# Substitutions in a minibinder against a Pseudomonas AsnC-family regulator

The target is an AsnC-family transcriptional regulator from Pseudomonas, possibly a single domain of it.

Target sequence: MRKLERRGVIRGYGAIIDQHKVAPGVSLLVLAALSNQSGRAAQKAFEATLHNCPEVHECQLISGHFDYSLRLHCRDMEHYRLLSERWMNDDTLHIDKLVAHPVLAEVKTMAR

Starting binder sequence: GKPKTFEIIFHGITKKQQKKFKKIAEELFKSLQEAAKEKGNFKVYYTEEPPDENGDVDFILDVIYDPDKKPKKLN

Computed backbone of the complex, before any changes:
Amino acid sequence: MRKLERRGVIRGYGAIIDQHKVAPGVSLLVLAALSNQSGRAAQKAFEATLHNCPEVHECQLISGHFDYSLRLHCRDMEHYRLLSERWMNDDTLHIDKLVAHPVLAEVKTMAR
Amino acid sequence: GKPKTFEIIFHGITKKQQKKFKKIAEELFKSLQEAAKEKGNFKVYYTEEPPDENGDVDFILDVIYDPDKKPKKLN
């Protein structure tokens, strides 16, 4: 018997890989899907909360199965776990799904 | 309602990196197991997929929230 009916659905999004990482802490690429709701009020609440979160370095509204792509920097994975637990338990954010891809290495970084 | 989910994916971990990232994933799984016992509103699963054709491995943590439960404590 199959263990989980959704076990393969989330695997389409690969990690960003960097061979050498010298900065302390962990960077993550995180994809967020918000629940279906009326209007833009939920998007504004999510964006406002994440805008004020110092761990969040980038937040983009994207197309596809997820609504937002985030770039995070945390002290360690436990820090991210506590942060994400807080987000998942905050019903004003309307998050249905978070998928985190820890950054293994920075292969190329863009300068302005 | 439908359960909320939270997933952490260490995708395509090469043989050279497997010891390091397996340890990180296992420590995180232990931390999530302890949190699940304390909060009571989610379950956590850990999966290590078999190596692919290049010898690369995925380590995956899945957290599934029960929509009918609230956490016992928030930090």
């Amino acid at each position: 018997m199959r263990k989980l009916e959704r076990r393969g659905v989330i695997r389409g999004y690969g990690a960003i890989i960097d061979q050498h990482k010298v900065a302390p802490g962990v960077s993550l690429l995180v994809l967020a899907a918000l629940s279906n709701q009326s209007g833009r009020a939920a998007q504004k609440a999510f964006e406002a909360t994440l805008h004020n979160c110092p761990e969040v370095h980038e937040c983009q509204l994207i197309s596809g199965h997820f609504d937002y792509s985030l770039r995070l920097h945390c002290r360690d994975m436990e820090h991210y776990r506590l942060l994400s637990e807080r987000w998942m338990n905050d019903d004003t954010l309307h998050i249905d799904k978070l998928v985190a891809h820890p950054v293994l290495a920075e292969v190329k970084t863009m300068a302005r | 309602g439908k359960p909320k989910t939270f997933e952490i994916i260490f995708h395509g971990i090469t043989k050279k990196q497997q010891k390091k990232f397996k340890k990180i994933a296992e420590e995180l799984f232990k931390s999530l197991q302890e949190a699940a016992k304390e909060k009571g509103n989610f379950k956590v699963y850990y999966t290590e997929e078999p190596p692919d054709e290049n010898g690369d491995v995925d380590f995956i943590l899945d957290v599934i929230y029960d929509p009918d439960k609230k956490p016992k404590k928030l930090n």

All structures and binding outcomes here are computed predictions, and none comes from an assay.

## 1. K39F/I64W

K39F/I64W is predicted to be harmful relative to the starting design, which remains the running best. Binder K39, in the helix, forms a salt bridge with target E85 that phenylalanine cannot make. Binder I64, in the third strand, has no consistent contact with the target. The variant cannot be placed reliably on the target, and the effects of the two new aromatic rings cannot be separated.

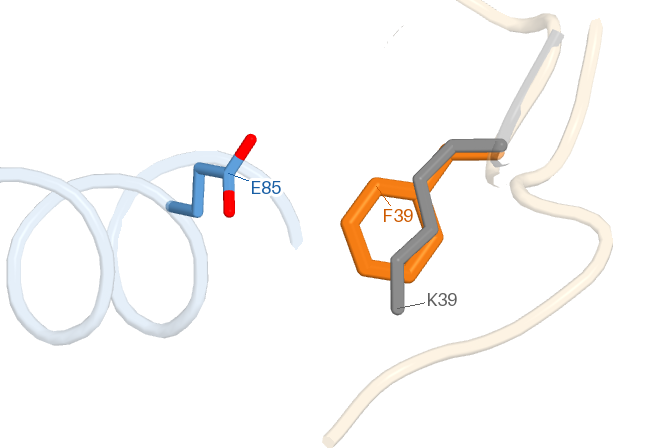
K39F is shown near target E85, with the old side chain in gray, the new one in orange and the target in blue. Dashes in these pictures mark polar contacts in a single prediction; some don't hold up in repeat predictions, and the text doesn't count them.

## 2. E7R/I13M

With E7R/I13M, predicted affinity rises, and the variant becomes the running best. In the binder's first strand, R7 keeps the backbone hydrogen bonds that E7 makes to target L98 and A100, and still rests against target V99. In the following loop, M13 only grazes target L104, where I13 packs against it.

Binder I9 also loses its packing with target V99 and H101, and binder K39 loses its salt bridge. These contacts do not explain the gain, and neither substitution can be credited alone.

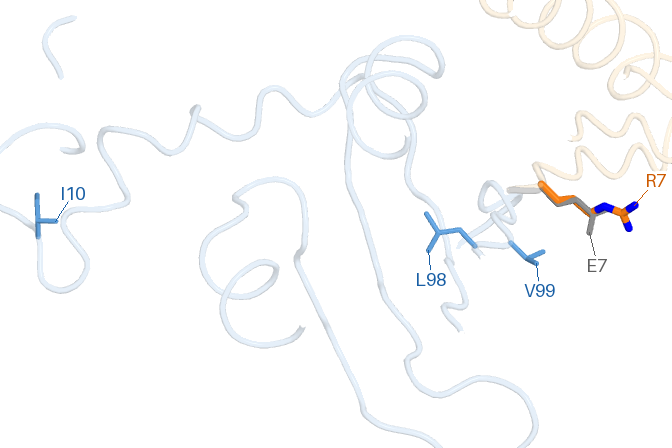
E7R is shown with target residues including L98 and V99.

## 3. F6L/Y65T

The predicted effect of F6L/Y65T is strongly negative, so the running best stands. Binder F6, in the first strand, and Y65, in the third, both lie against target M88. Methionine packs well against aromatic rings, and removing both may leave it poorly covered. This is an inference, since the variant has no dependable bound structure.

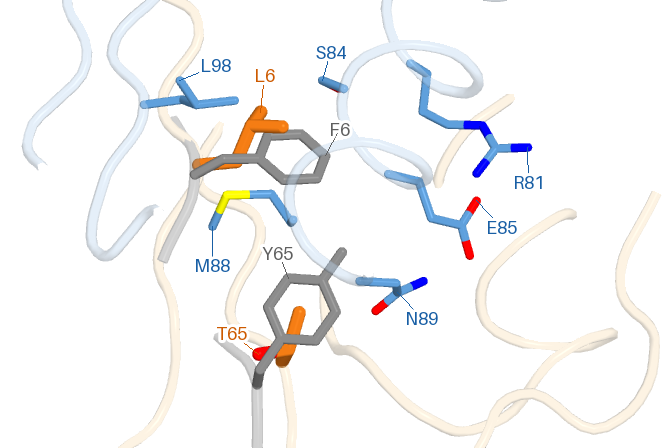
F6L and Y65T are shown with target R81, S84, E85, M88, N89 and L98.

## 4. I9L

I9L lowers predicted affinity and is not kept. Leucine preserves this first-strand position's backbone hydrogen bond to target A100 and adds packing against target H101, while the salt bridge from binder K39 to target E85 returns. However, neighboring binder I8 loses contact with target A100. The β-branched isoleucine may hold the strand in a better shape, which could matter more than the added contacts.

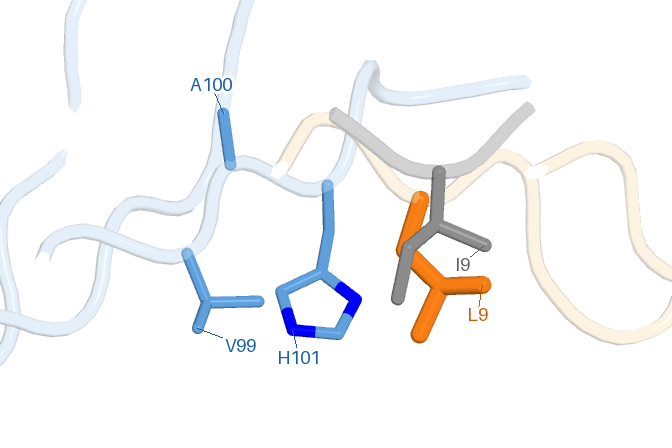
I9L is shown beside target V99, A100 and H101.

## 5. K4D/F42H

Predicted affinity falls sharply with K4D/F42H, and the variant is dropped. Binder K4, in the first strand, hydrogen-bonds to the backbone of target M88, lies along target M88 and D96, and pairs with the charge of target D91. Binder F42, in the second strand, only brushes target E85.

No reliable binding mode emerges. A short, negative aspartate plausibly suits this acidic patch poorly, although F42H may contribute to the loss.

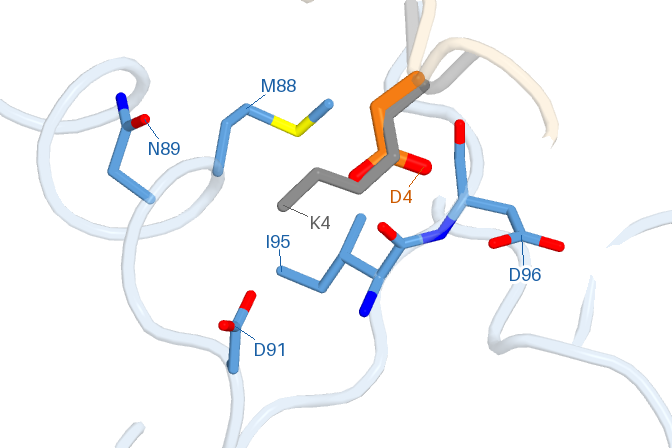
K4D is shown with target M88, D91 and D96, with the variant laid onto the earlier design's pose.

## 6. K39E/Y65F

K39E/Y65F is predicted to be helpful, and both substitutions join the running best. Binder K39 makes only marginal contact with target E85 by this stage, and E39 puts a like charge near it, which would normally be unfavorable. Binder F65 lacks the tyrosine hydroxyl but keeps a ring against target M88.

Binder F42 now packs against target E85, so a small local adjustment may account for the gain. Which substitution is responsible is unresolved.

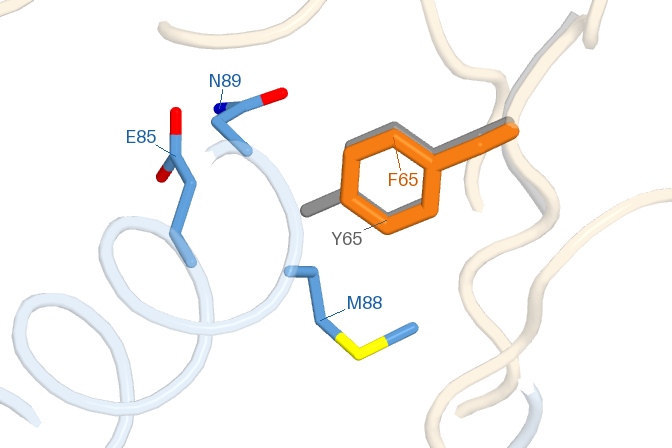
Y65F is shown with target E85, M88 and N89.

## 7. I8L/I9L

I8L/I9L has a large negative predicted effect and is set aside. In the running best, binder I8 sits among target M77, Y80, A100 and P102, while binder I9 pairs with the backbone of target A100. The variant's position on the target is uncertain.

Leucine is about as hydrophobic as isoleucine, which points to side-chain shape or strand preference as the cause. The loss exceeds that of I9L alone, suggesting a further cost from I8L, though the running best has changed in between.

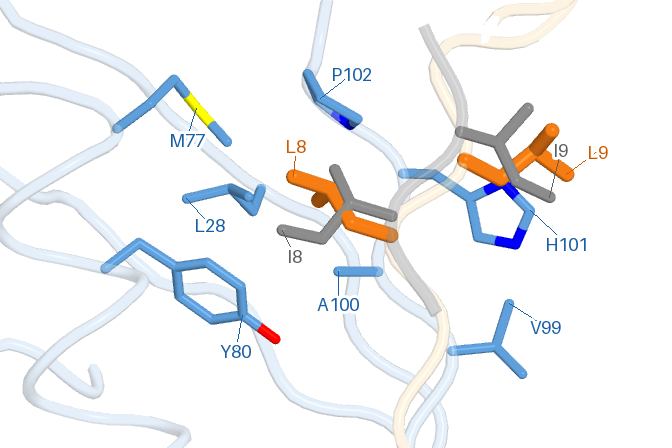
I8L and I9L are shown with target residues including M77, Y80 and V99 through P102.

## 8. S31H

On its own, S31H is predicted to be very harmful, leaving the running best unchanged. From the binder helix, the S31 hydroxyl hydrogen-bonds to target E78 and R81. Histidine is also polar, but its ring may be too bulky to reproduce that geometry where the two helices meet. There is no trustworthy model of the bound variant to confirm this.

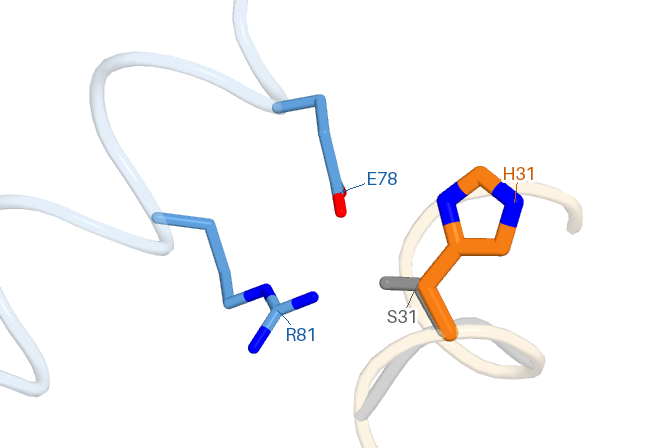
S31H is shown near target E78 and R81, with the variant superimposed on the earlier design's pose.

## 9. L28I

With L28I, predicted affinity falls steeply, so leucine stays. Binder L28 reaches from the helix to both target M77 and R81, whereas I28 reaches only M77. Binder I8 also loses its packing against target A100. Moving the branch closer to the backbone appears to spoil the fit, and isoleucine is generally less favorable than leucine in a helix.

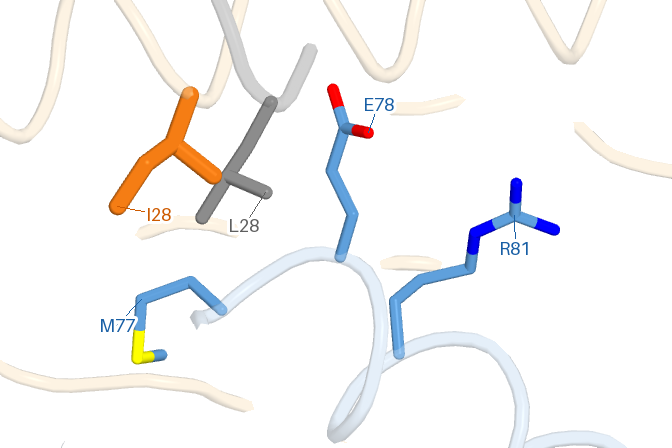
L28I is shown with target M77, E78 and R81.

## 10. P3H/P71Q

P3H/P71Q is predicted to be strongly harmful and is not carried forward. Both prolines lie in binder loops, where P3 skims target D96 and P71 rests against target N89. The variant yields no well-defined complex. Proline restricts the backbone, so greater loop flexibility is a possible cause, but these modest contacts alone do not explain so large a loss.

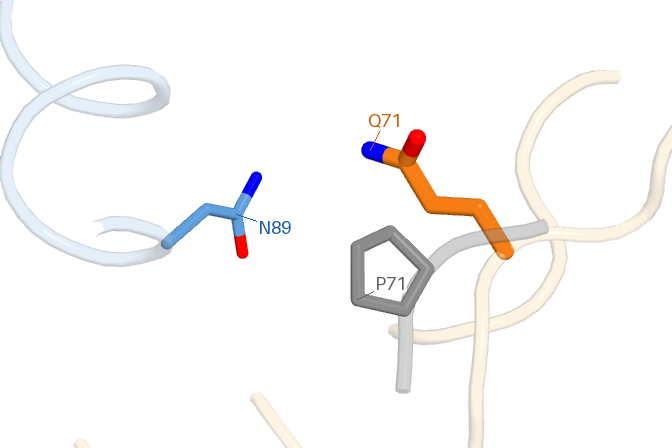
P71Q is shown beside target N89.

## 11. F10H/L28K

For F10H/L28K, the predicted effect is strongly negative, and the running best holds. Binder F10, in the first strand, covers target M77 and P102, and binder L28 meets target M77 and R81. Both substitutions add polarity around the methionine, and lysine would bring a positive charge close to the arginine. Either could be costly, but the new contacts cannot be modelled with confidence.

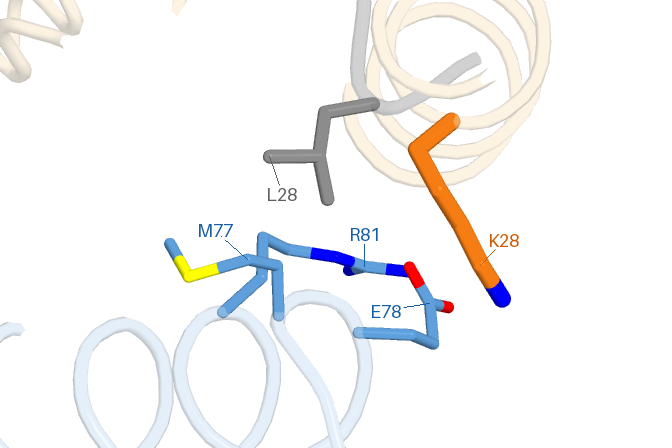
L28K is shown with target M77, E78 and R81, with the variant overlaid on the earlier design's pose.

## 12. F10V/S31Q

Predicted affinity falls far below the running best with F10V/S31Q, which is discarded. Valine offers less reach than binder F10 toward target M77 and P102. Glutamine is longer than binder S31 and may be unable to match its hydrogen bonds to target E78 and R81.

The bound arrangement is unresolved. The result agrees with S31H in suggesting limited room at binder position 31, but F10V could also be responsible.

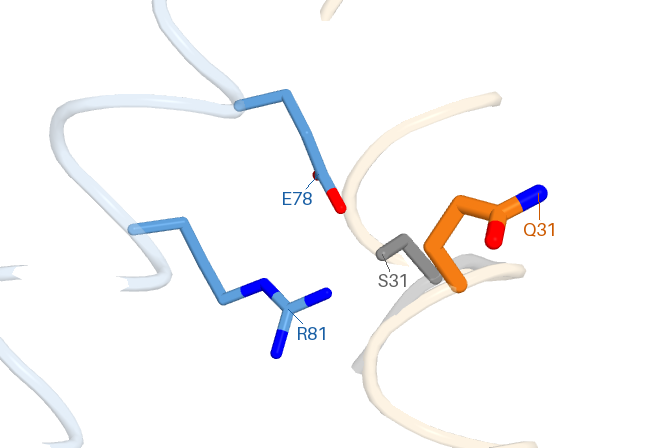
S31Q is shown with target E78 and R81, with the variant laid onto the earlier design's pose.

## 13. F6H

F6H has a positive predicted effect and enters the running best. Before the substitution, binder F6 packs against target M88 and L98. H6 keeps the L98 contact and exchanges M88 for target Y80, which it both packs against and hydrogen-bonds to.

The gain comes even though binder R7 loses packing with target V99, and binder I8 with target M77 and P102. Histidine probably suits this site because it retains a flat ring while offering a polar partner to the tyrosine.

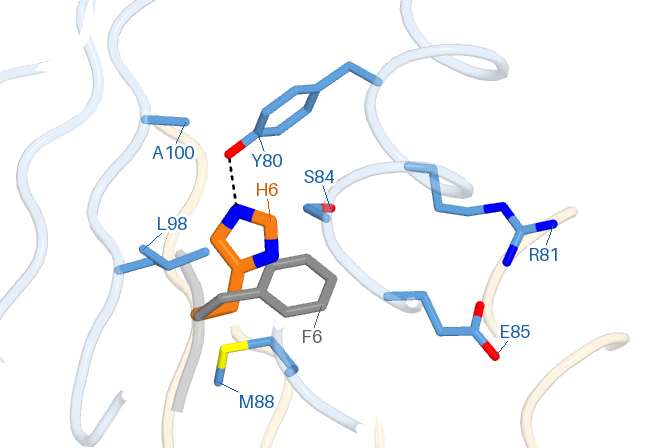
F6H is shown among target residues including Y80, S84, M88 and L98.

## 14. K4R/F10M

K4R/F10M is predicted to be harmless but offers no clear gain, so it is not adopted. Binder R4 keeps the hydrogen bond to the target M88 backbone and the packing against target M88 and D96, but lacks the salt bridge to target D91. Binder M10 retains contact with target P102 and gives up target M77.

Unless opposing effects cancel, a long, positive side chain at binder position 4 and a sizable nonpolar one at position 10 seem sufficient.

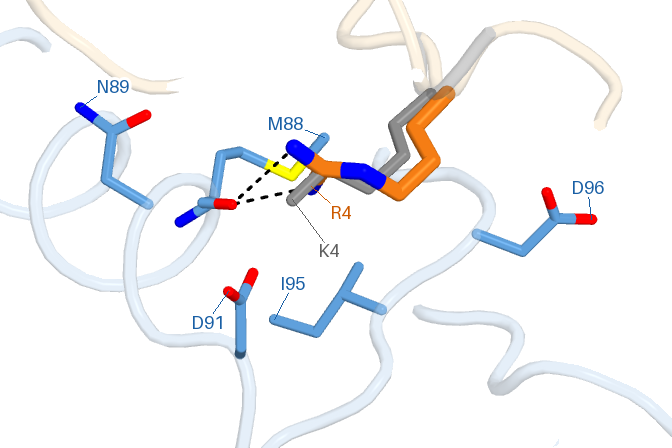
K4R is shown with target M88, N89, D91, I95 and D96.

## 15. K2P/F65Y

With K2P/F65Y, predicted affinity is about level, and the running best is retained. Proline removes the salt bridge from binder loop residue K2 to target D96 and makes no lasting contact of its own. Binder Y65 lies against target M88, as F65 does. This suggests that the salt bridge is dispensable and either ring will serve, a further reason not to credit Y65F alone for variant 6.

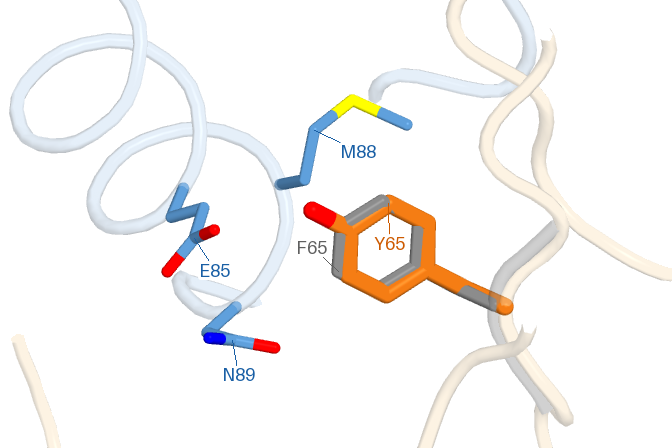
F65Y is shown near target E85, M88 and N89.

## 16. I8V/F65W

I8V/F65W is predicted to be harmful and is not kept. Binder I8 touches target Y80 and A100, but the shorter V8 reaches only A100. Binder W65 stays against target M88 and adds a hydrogen bond to target N89, while binder P71 loses its contact with that asparagine. The lost packing may outweigh the new bond, though neither substitution is tested alone.

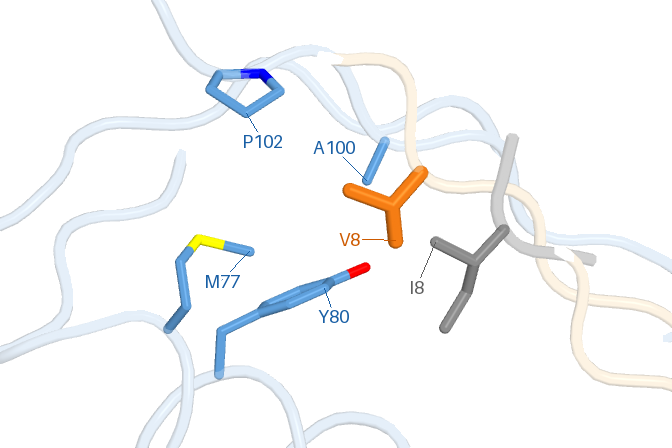
I8V is shown with target M77, Y80, A100 and P102.

## The resulting design

The overall best is variant 13, which carries F6H/E7R/I13M/K39E/Y65F. Its predicted binding is far better than that of the starting design, and its interface is modelled with confidence.

Final binder sequence: GKPKTHRIIFHGMTKKQQKKFKKIAEELFKSLQEAAKEEGNFKVYYTEEPPDENGDVDFILDVIFDPDKKPKKLN

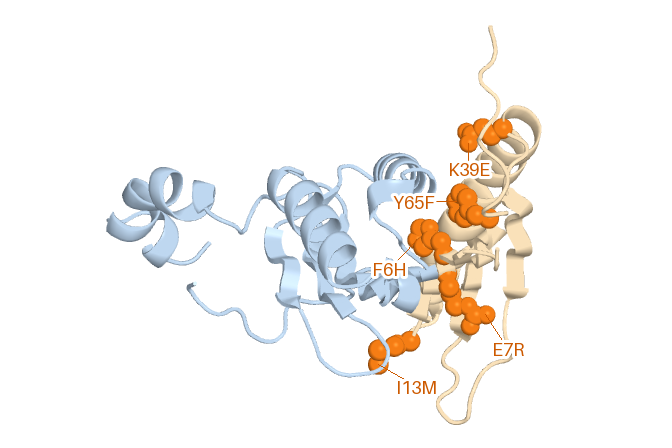
The whole final complex is shown with the target in pale blue, the binder in pale orange and the side chains that differ from the start as orange spheres.

## What this target wants from a binder

The predictions favor a binder strand whose backbone, at positions 5, 7 and 9, pairs with target D96, L98 and A100. Along that strand, they favor a long, positive side chain at 4 near target D91 and D96, histidine at 6 against target Y80, isoleucines at 8 and 9, and a sizable nonpolar residue at 10 over target P102.

On the binder helix, they favor leucine at 28 against target M77 and R81, and a small serine at 31 bonding to target E78 and R81. Phenylalanine or tyrosine at binder position 65 covers target M88. Binder R7, M13 and E39 accompany predicted gains, but their individual value is unknown.

The clearest substitutions to avoid are S31H, L28I and, less severely, I9L, each predicted to be harmful alone. Evidence from paired substitutions also cautions against an acidic residue at binder position 4, shortening position 8, removing the rings at 6 and 65 together, or replacing both prolines at 3 and 71. Overall, the predictions favor a close match of side-chain shape, since even exchanging leucine and isoleucine can be costly.